Mutating a nanobody against a Bacteroidota ferredoxin

The target is a ferredoxin from unclassified Bacteroidota, possibly one domain of the protein: MVRIIFQRAKCIGCGSCVEVAPDRWKMNNLDGKSILIDAKGKKGFFTIELTDDEYQENKEAESICPMHIIRVEKY

The starting nanobody, numbered sequentially like the target rather than by an antibody scheme: QVKLEESGGGSVQAGGSLRLSCAASGHISSFAVMGWFRQVPGKEREGVARIDTVYGITWYADSVRDRFTISQDNAKNTVYLQMNSLKLEDTAIYYCTLVQVIDPETPEYEEVWGQGTQVTVSS

In silico complex, binder last:
């Protein structure tokens, strides 16, 4: 199982996460920040739990984010 | 302090083209995103296009994707928005924006907006 944690309020809208993990990330036209698709928001963080299928591409998204606001964990 | 100087707006008939420019002055950090939002009075502001200064990754709103092209000249700290096949619904105030990383560990960023440039498309 994989957990992704995203602090959206600090996103600068670079699109790097969408480039490397387009099945899980998209851009919001209104505020120009990334969306973690299907995530639940709580206290400024967005979280989703997934099967291992998406681990590698989301780990790349974690690595490429210039704000260090994406965390990808196996559990 | 980073400042943005915008140019290139104006009036054009539907089907025509315009090119917007936005030049940044001041200290630009190692990672920034530049681009445009637009706003029709009485409606929410929406993102149009953006490009990052490191990888050149572009993003476009679905409504403009095949008609608008964003590009950069990093030697001049300038971005351009080529707007082709303009439609009545493209009429808006276009705001240049710059968002740059200050400290990824806190995390902290800086956001700067231009004064806005009117684009008017008529039939």
């Amino acid at each position: 199982m994989v957990r992704i944690i995203f602090q959206r309020a600090k996103c600068i809208g670079c699109g790097s996460c969408v480039e490397v993990a387009p099945d899980r990330w998209k851009m919001n036209n209104l505020d120009g920040k990334s969306i973690l698709i299907d995530a639940k928001g709580k206290k400024g963080f967005f979280t989703i739990e997934l099967t291992d299928d998406e681990y590698q591409e989301n780990k790349e998204a974690e690595s490429i984010c210039p704000m260090h606001i994406i965390r990808v964990e196996k559990y | 302090q980073v400042k943005l100087e915008e140019s290139g707006g104006g009036s054009v008939q539907a089907g025509g083209s315009l090119r917007l420019s936005c030049a940044a002055s001041g200290h630009i950090s190692s990672f920034a995103v530049m681009g445009w939002f637009r706003q029709v009075p009485g409606k929410e502001r929406e993102g149009v296009a953006r490009i990052d200064t490191v990888y050149g990754i572009t993003w476009y709103a679905d409504s403009v994707r095949d008609r608008f092209t964003i590009s950069q000249d990093n030697a001049k700290n300038t971005v351009y928005l080529q707007m082709n096949s303009l439609k009545l619904e493209d009429t808006a105030i276009y705001y240049c924006t710059l968002v740059q990383v200050i400290d990824p560990e806190t995390p902290e960023y800086e956001e700067v907006w231009g004064q806005g440039t009117q684009v008017t498309v008529s039939s």

Every structure and effect described here comes from computational prediction, not from measurement.

The mutation P104L, in CDR3, brings a large predicted loss. The binder's Pro104 rests against the target's Met67 and His68, whereas the leucine mutant has no reliable bound position. Leucine is also nonpolar, so the loss may reflect its greater length or the removal of a ring that stiffens the loop.

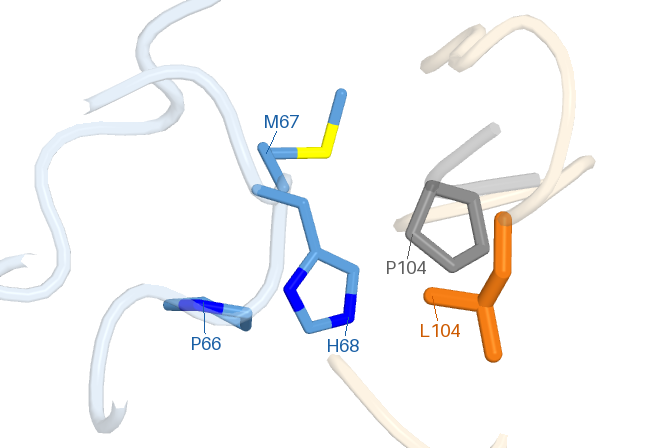
P104L near the target's Pro66, Met67 and His68, with the old side chain gray, the new one orange and target residues blue. Dashes in these pictures mark polar contacts in a single prediction; a bond that most other predictions lack is treated as absent in the text.

With E105R, predicted binding is essentially unchanged. Glu105 in CDR3 hydrogen-bonds to the target's His68, while arginine finds no lasting partner. The binder's Tyr109 gains a hydrogen bond to the backbone of target Ala9, which may compensate. The starting design is retained.

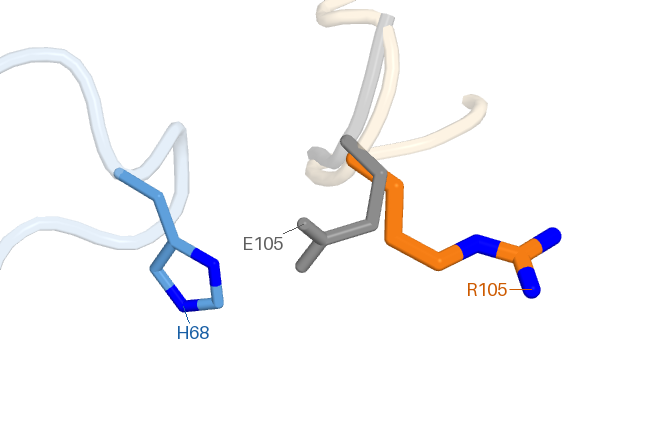
E105R and the target's His68.

F31V, in CDR1, makes the modelled interaction weaker. Phe31 spans the target's Ile12, Cys14 and Pro66, but the smaller valine reaches only Pro66. The binder's Asp52 now packs against Cys14, though a carboxylate is probably a poor replacement for a ring on this nonpolar patch.

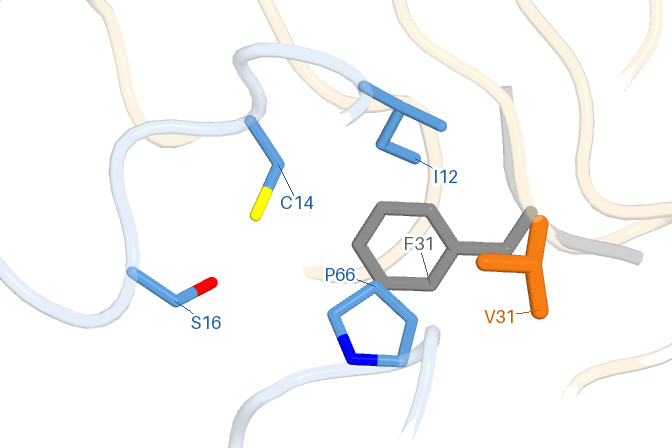
F31V with target residues Ile12, Cys14, Ser16 and Pro66.

The R50S mutant is predicted to bind far more weakly. Arg50 in CDR2 lies against the target's Gly32 and hydrogen-bonds to its backbone, and with serine the complex cannot be modelled with confidence. Serine can also donate a hydrogen bond, but is probably too short to reach.

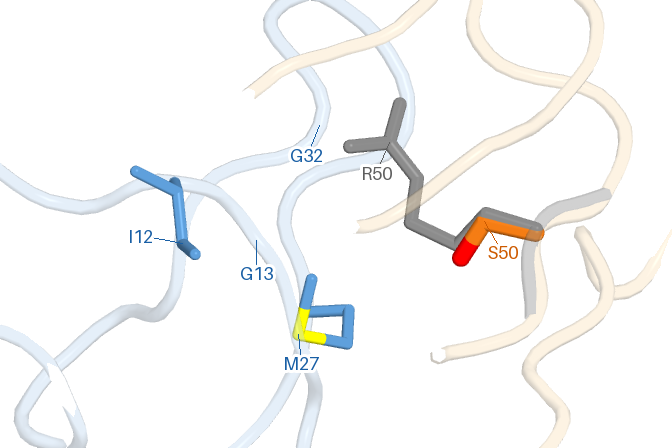
R50S laid onto the earlier design's pose, with target Ile12, Gly13, Met27 and Gly32.

For V33A, predicted affinity falls sharply. Val33 in CDR1 sits on the target loop formed by Ile12, Gly13 and Cys14, and the alanine mutant has no dependable binding mode. Removing two methyl groups likely leaves a gap against that loop.

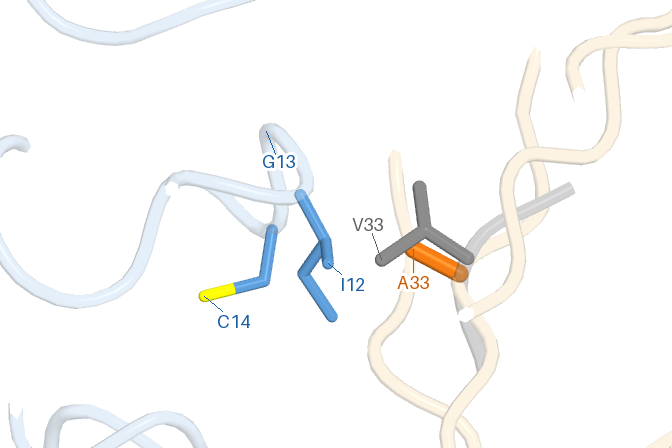
V33A beside the target's Ile12, Gly13 and Cys14.

E108D leaves predicted binding about the same. Either acid at this CDR3 position only grazes the target's Met67, so shortening the side chain has little to disturb. The mutation is not kept.

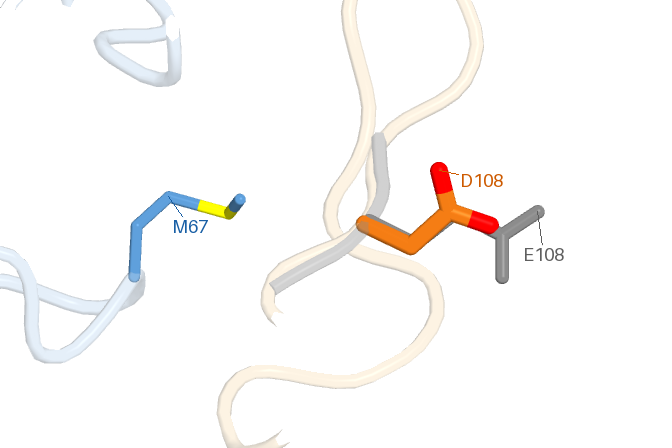
E108D and the target's Met67.

Y109I gives a large predicted loss. Tyr109 in CDR3 packs against the target's Lys10, Ile12 and Met67, while isoleucine leaves the nanobody's placement uncertain. A broad ring can cover several side chains at once, which a shorter, branched group probably cannot.

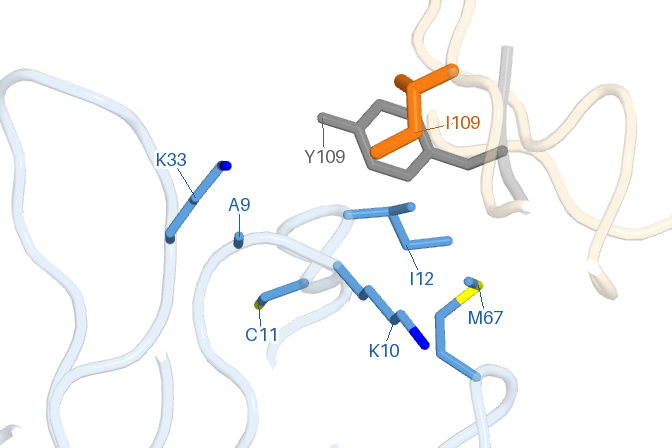
Y109I among target residues Ala9, Lys10, Cys11, Ile12, Lys33 and Met67.

With V101F, the modelled interaction gets much weaker. Val101 in CDR3 fits against the target's Pro66 and Met67, but no convincing complex emerges with phenylalanine. The ring may be too bulky for that space.

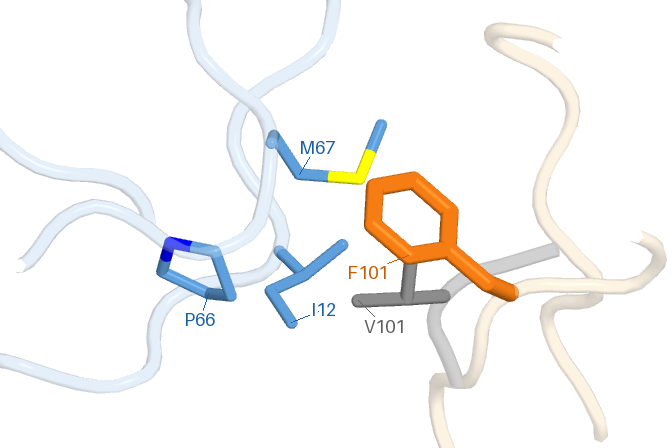
V101F laid onto the earlier design's pose, with target Ile12, Pro66 and Met67.

Predicted binding is greatly reduced by I57H. Ile57 in CDR2 leans on Ser16 and Glu19 in a target helix, and the histidine mutant has no well-defined docking position. Although both partners are polar, they seem to suit a branched hydrocarbon better than a flat, polar ring.

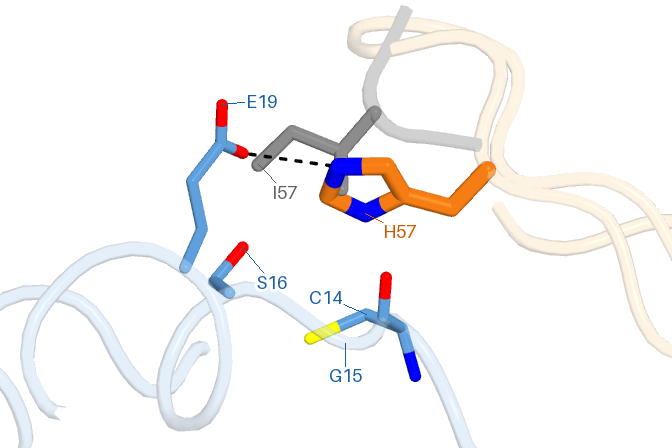
I57H near the target's Cys14, Gly15, Ser16 and Glu19.

The V99L mutant is predicted to bind more tightly. Both valine and leucine at this CDR3 position pack against the target's Ile12, so no new partner explains the gain. Leucine's extra carbon may simply fill the space more snugly. This becomes the best design so far, and the following mutants carry V99L.

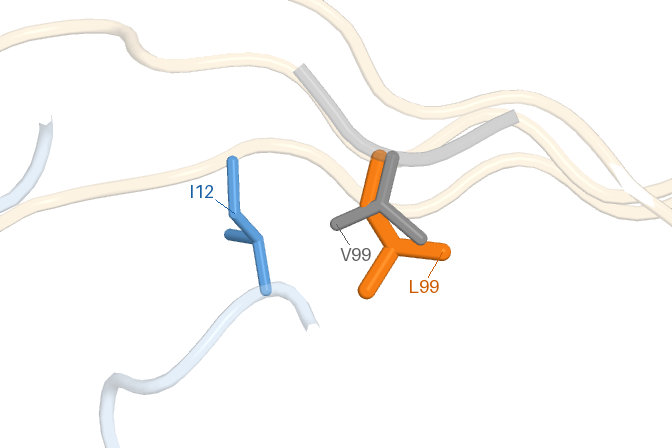
V99L against the target's Ile12.

With Y109K, predicted affinity falls steeply. The tyrosine's packing on target Lys10, Ile12 and Met67 gives way to an uncertain complex. Lysine has length but no flat face, and its positive charge may also be unwelcome beside Lys10.

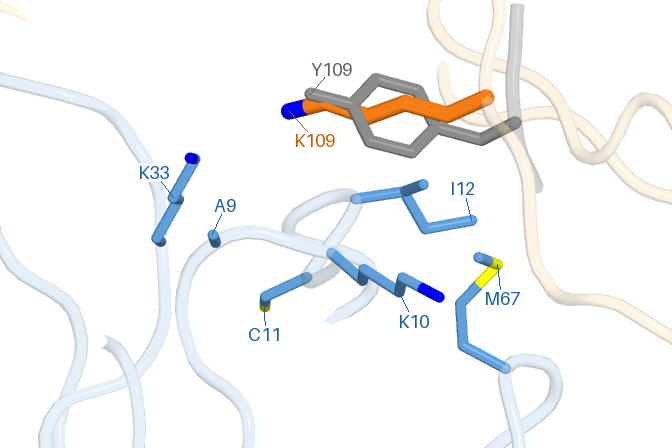
Y109K with the target's Ala9, Lys10, Cys11, Ile12, Lys33 and Met67.

F31I makes the modelled interaction much weaker than in the best design so far. The binder loses the ring that covers target Ile12, Cys14 and Pro66, and can no longer be placed reliably. Together with F31V, this suggests that branched aliphatic side chains lack the shape needed here. The contacts do not explain why isoleucine costs more than valine, and the two are tested in different backgrounds.

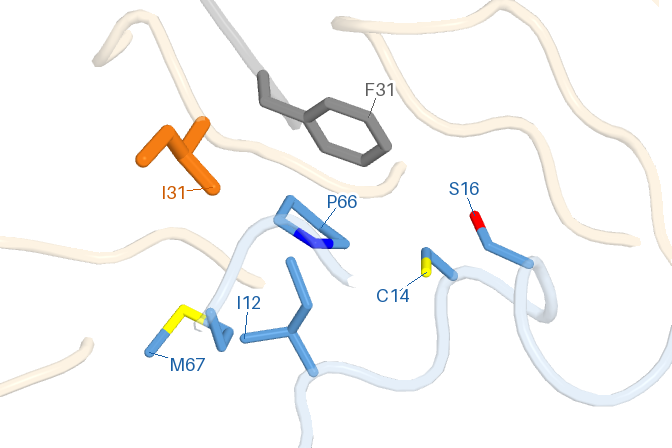
F31I near target Ile12, Cys14, Ser16, Pro66 and Met67.

The Y109Q mutant is predicted to bind much more weakly. Glutamine yields no trustworthy arrangement to replace the tyrosine's contacts with target Lys10, Ile12 and Met67. Nonpolar, charged and neutral polar replacements have now all fared poorly, which points to the aromatic ring as the feature that matters.

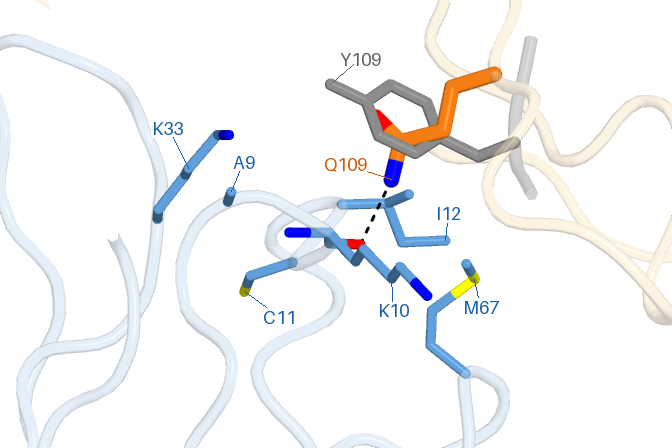
Y109Q alongside the target's Ala9, Lys10, Cys11, Ile12, Lys33 and Met67.

Predicted binding is sharply reduced with V101P. Valine's fit against the target's Pro66 and Met67 is replaced by a poorly defined complex. Proline is similar in size, but it has a different shape, restricts the backbone and removes an amide hydrogen, any of which could upset CDR3.

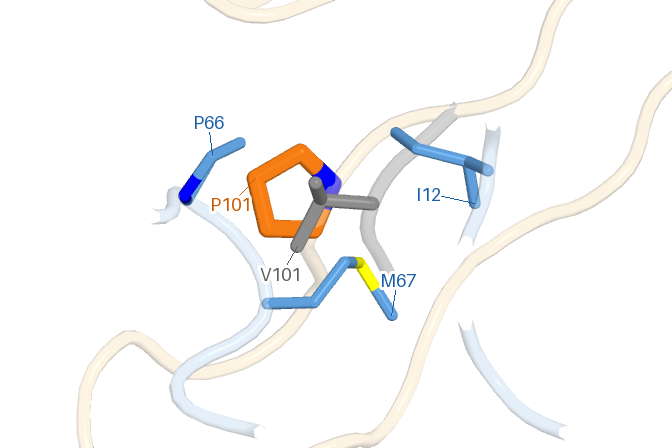
V101P with target Ile12, Pro66 and Met67.

Y55L results in a predicted loss. Tyr55 in CDR2 packs against the target's Ile64, whereas leucine only brushes Ile64 and Ser16. The shorter side chain apparently cannot bridge the distance as well.

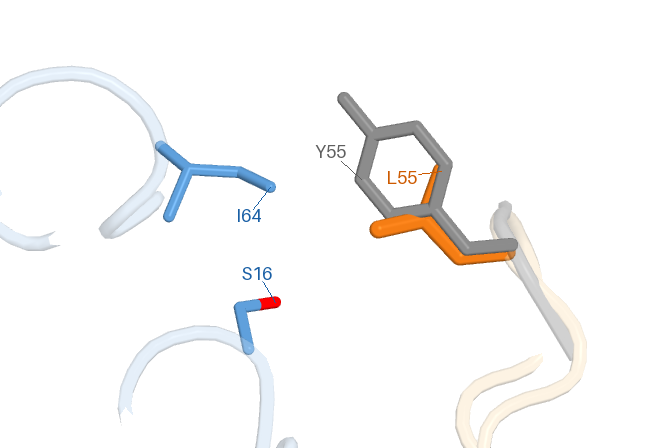
Y55L near the target's Ser16 and Ile64.

For V101A, the modelled interaction gets far weaker. The mutant has no secure position on the target, perhaps because alanine is too small to fill the space by target Pro66 and Met67. With larger, smaller and cyclic replacements all disfavored, the site appears closely matched to valine.

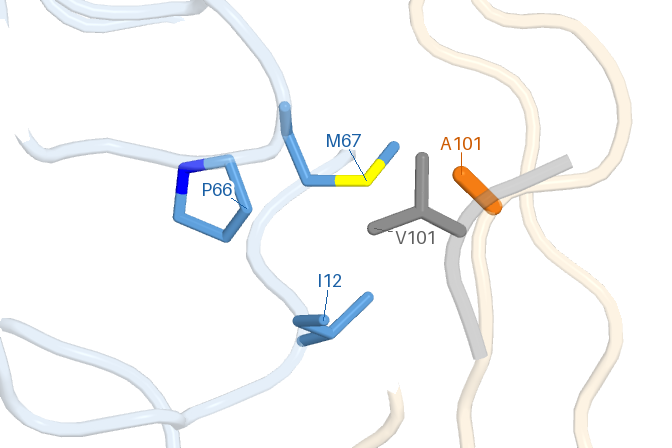
V101A beside the target's Ile12, Pro66 and Met67.

With D52F, predicted affinity rises. Asp52 in CDR2 makes only glancing contact with the target's Cys14, while phenylalanine packs against both Cys14 and Pro66. Replacing a charge with a ring plausibly suits this nonpolar surface.

Other contacts shift as well. The binder's Pro107 gains contact with target Met67, Phe31 gives up Ile12 and Cys14, and Arg50 loses its hydrogen bond to the Gly32 backbone. The new ring seems to take over part of Phe31's role. D52F joins V99L in the best design so far.

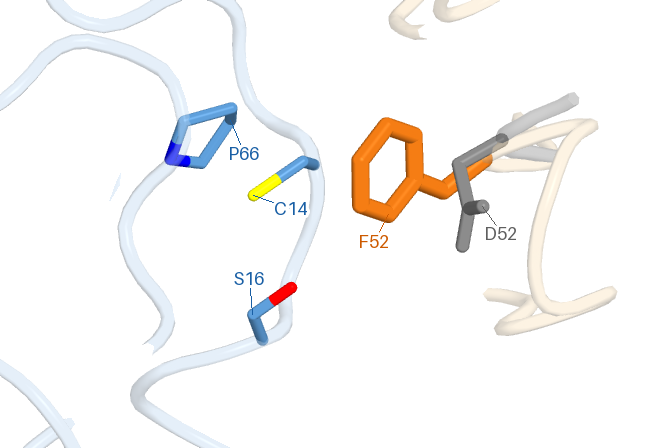
D52F with target residues Cys14, Ser16 and Pro66.

W59I gives a predicted gain over that double mutant. Trp59 in CDR2 contacts the target's Met27 and Asn29, and isoleucine keeps only Met27. Meanwhile the binder's Arg50 packs against target Gly32 and recovers its hydrogen bond to that backbone, although Val33 loses touch with Gly13. The smaller side chain may give Arg50 room to settle while preserving a nonpolar contact with the methionine. W59I is kept.

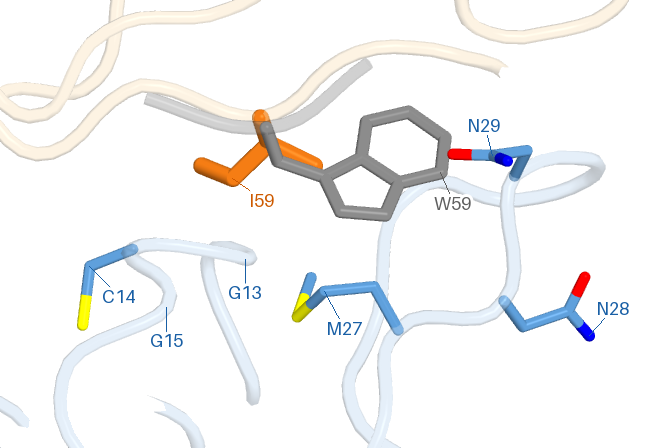
W59I near the target's Gly13, Cys14, Gly15, Met27, Asn28 and Asn29.

The best design overall carries V99L, D52F and W59I. It has a confidently modelled interface and is predicted to bind far more tightly than the starting nanobody.

Its sequence is: QVKLEESGGGSVQAGGSLRLSCAASGHISSFAVMGWFRQVPGKEREGVARIFTVYGITIYADSVRDRFTISQDNAKNTVYLQMNSLKLEDTAIYYCTLLQVIDPETPEYEEVWGQGTQVTVSS

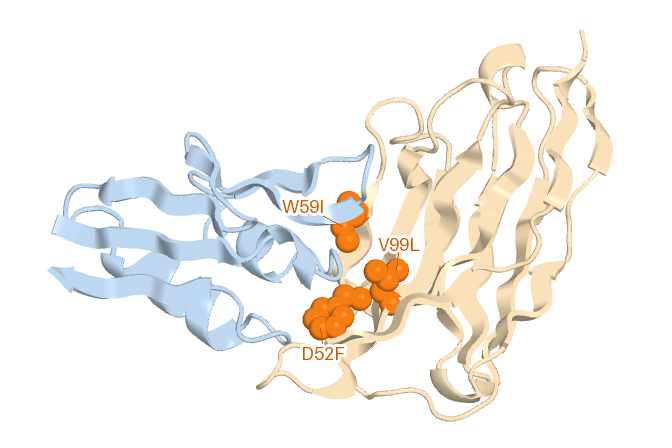
The whole final complex, with the target pale blue, the binder pale orange and the side chains that differ from the start as orange spheres.

The predictions favor a binder that closely covers the target's nonpolar surface at Ile12, Cys14, Pro66 and Met67. That means aromatic rings at binder positions 31, 52 and 109, valines at 33 and 101, and leucine at 99. Pro104 is favored against target Met67 and His68. The binder's Pro107 also packs here and makes a backbone hydrogen bond to target Lys10, but its importance is untested.

Beside that surface, the predictions favor isoleucines at binder positions 57 and 59, facing the target's Ser16 and Glu19 and its Met27, respectively. Position 50 suits a long hydrogen-bond donor, with arginine reaching target Asn29 and the Gly32 backbone in the final model. Tyrosine is preferred to leucine at 55, although it is not among the final model's main contacts. Framework residues Phe37 and Gly47, also untested, meet target Asp31 and Asn29.

The changes to avoid, by these predictions, are replacing the rings at binder positions 31 and 109 with nonaromatic side chains, shrinking 33 or 50, altering the size or shape of 101, and putting histidine at 57 or leucine at 104. Positions 105 and 108 tolerate the substitutions tried but gain nothing from them. The predicted gains come from adjusting nonpolar fit, with more bulk at 52 and 99 and less at 59.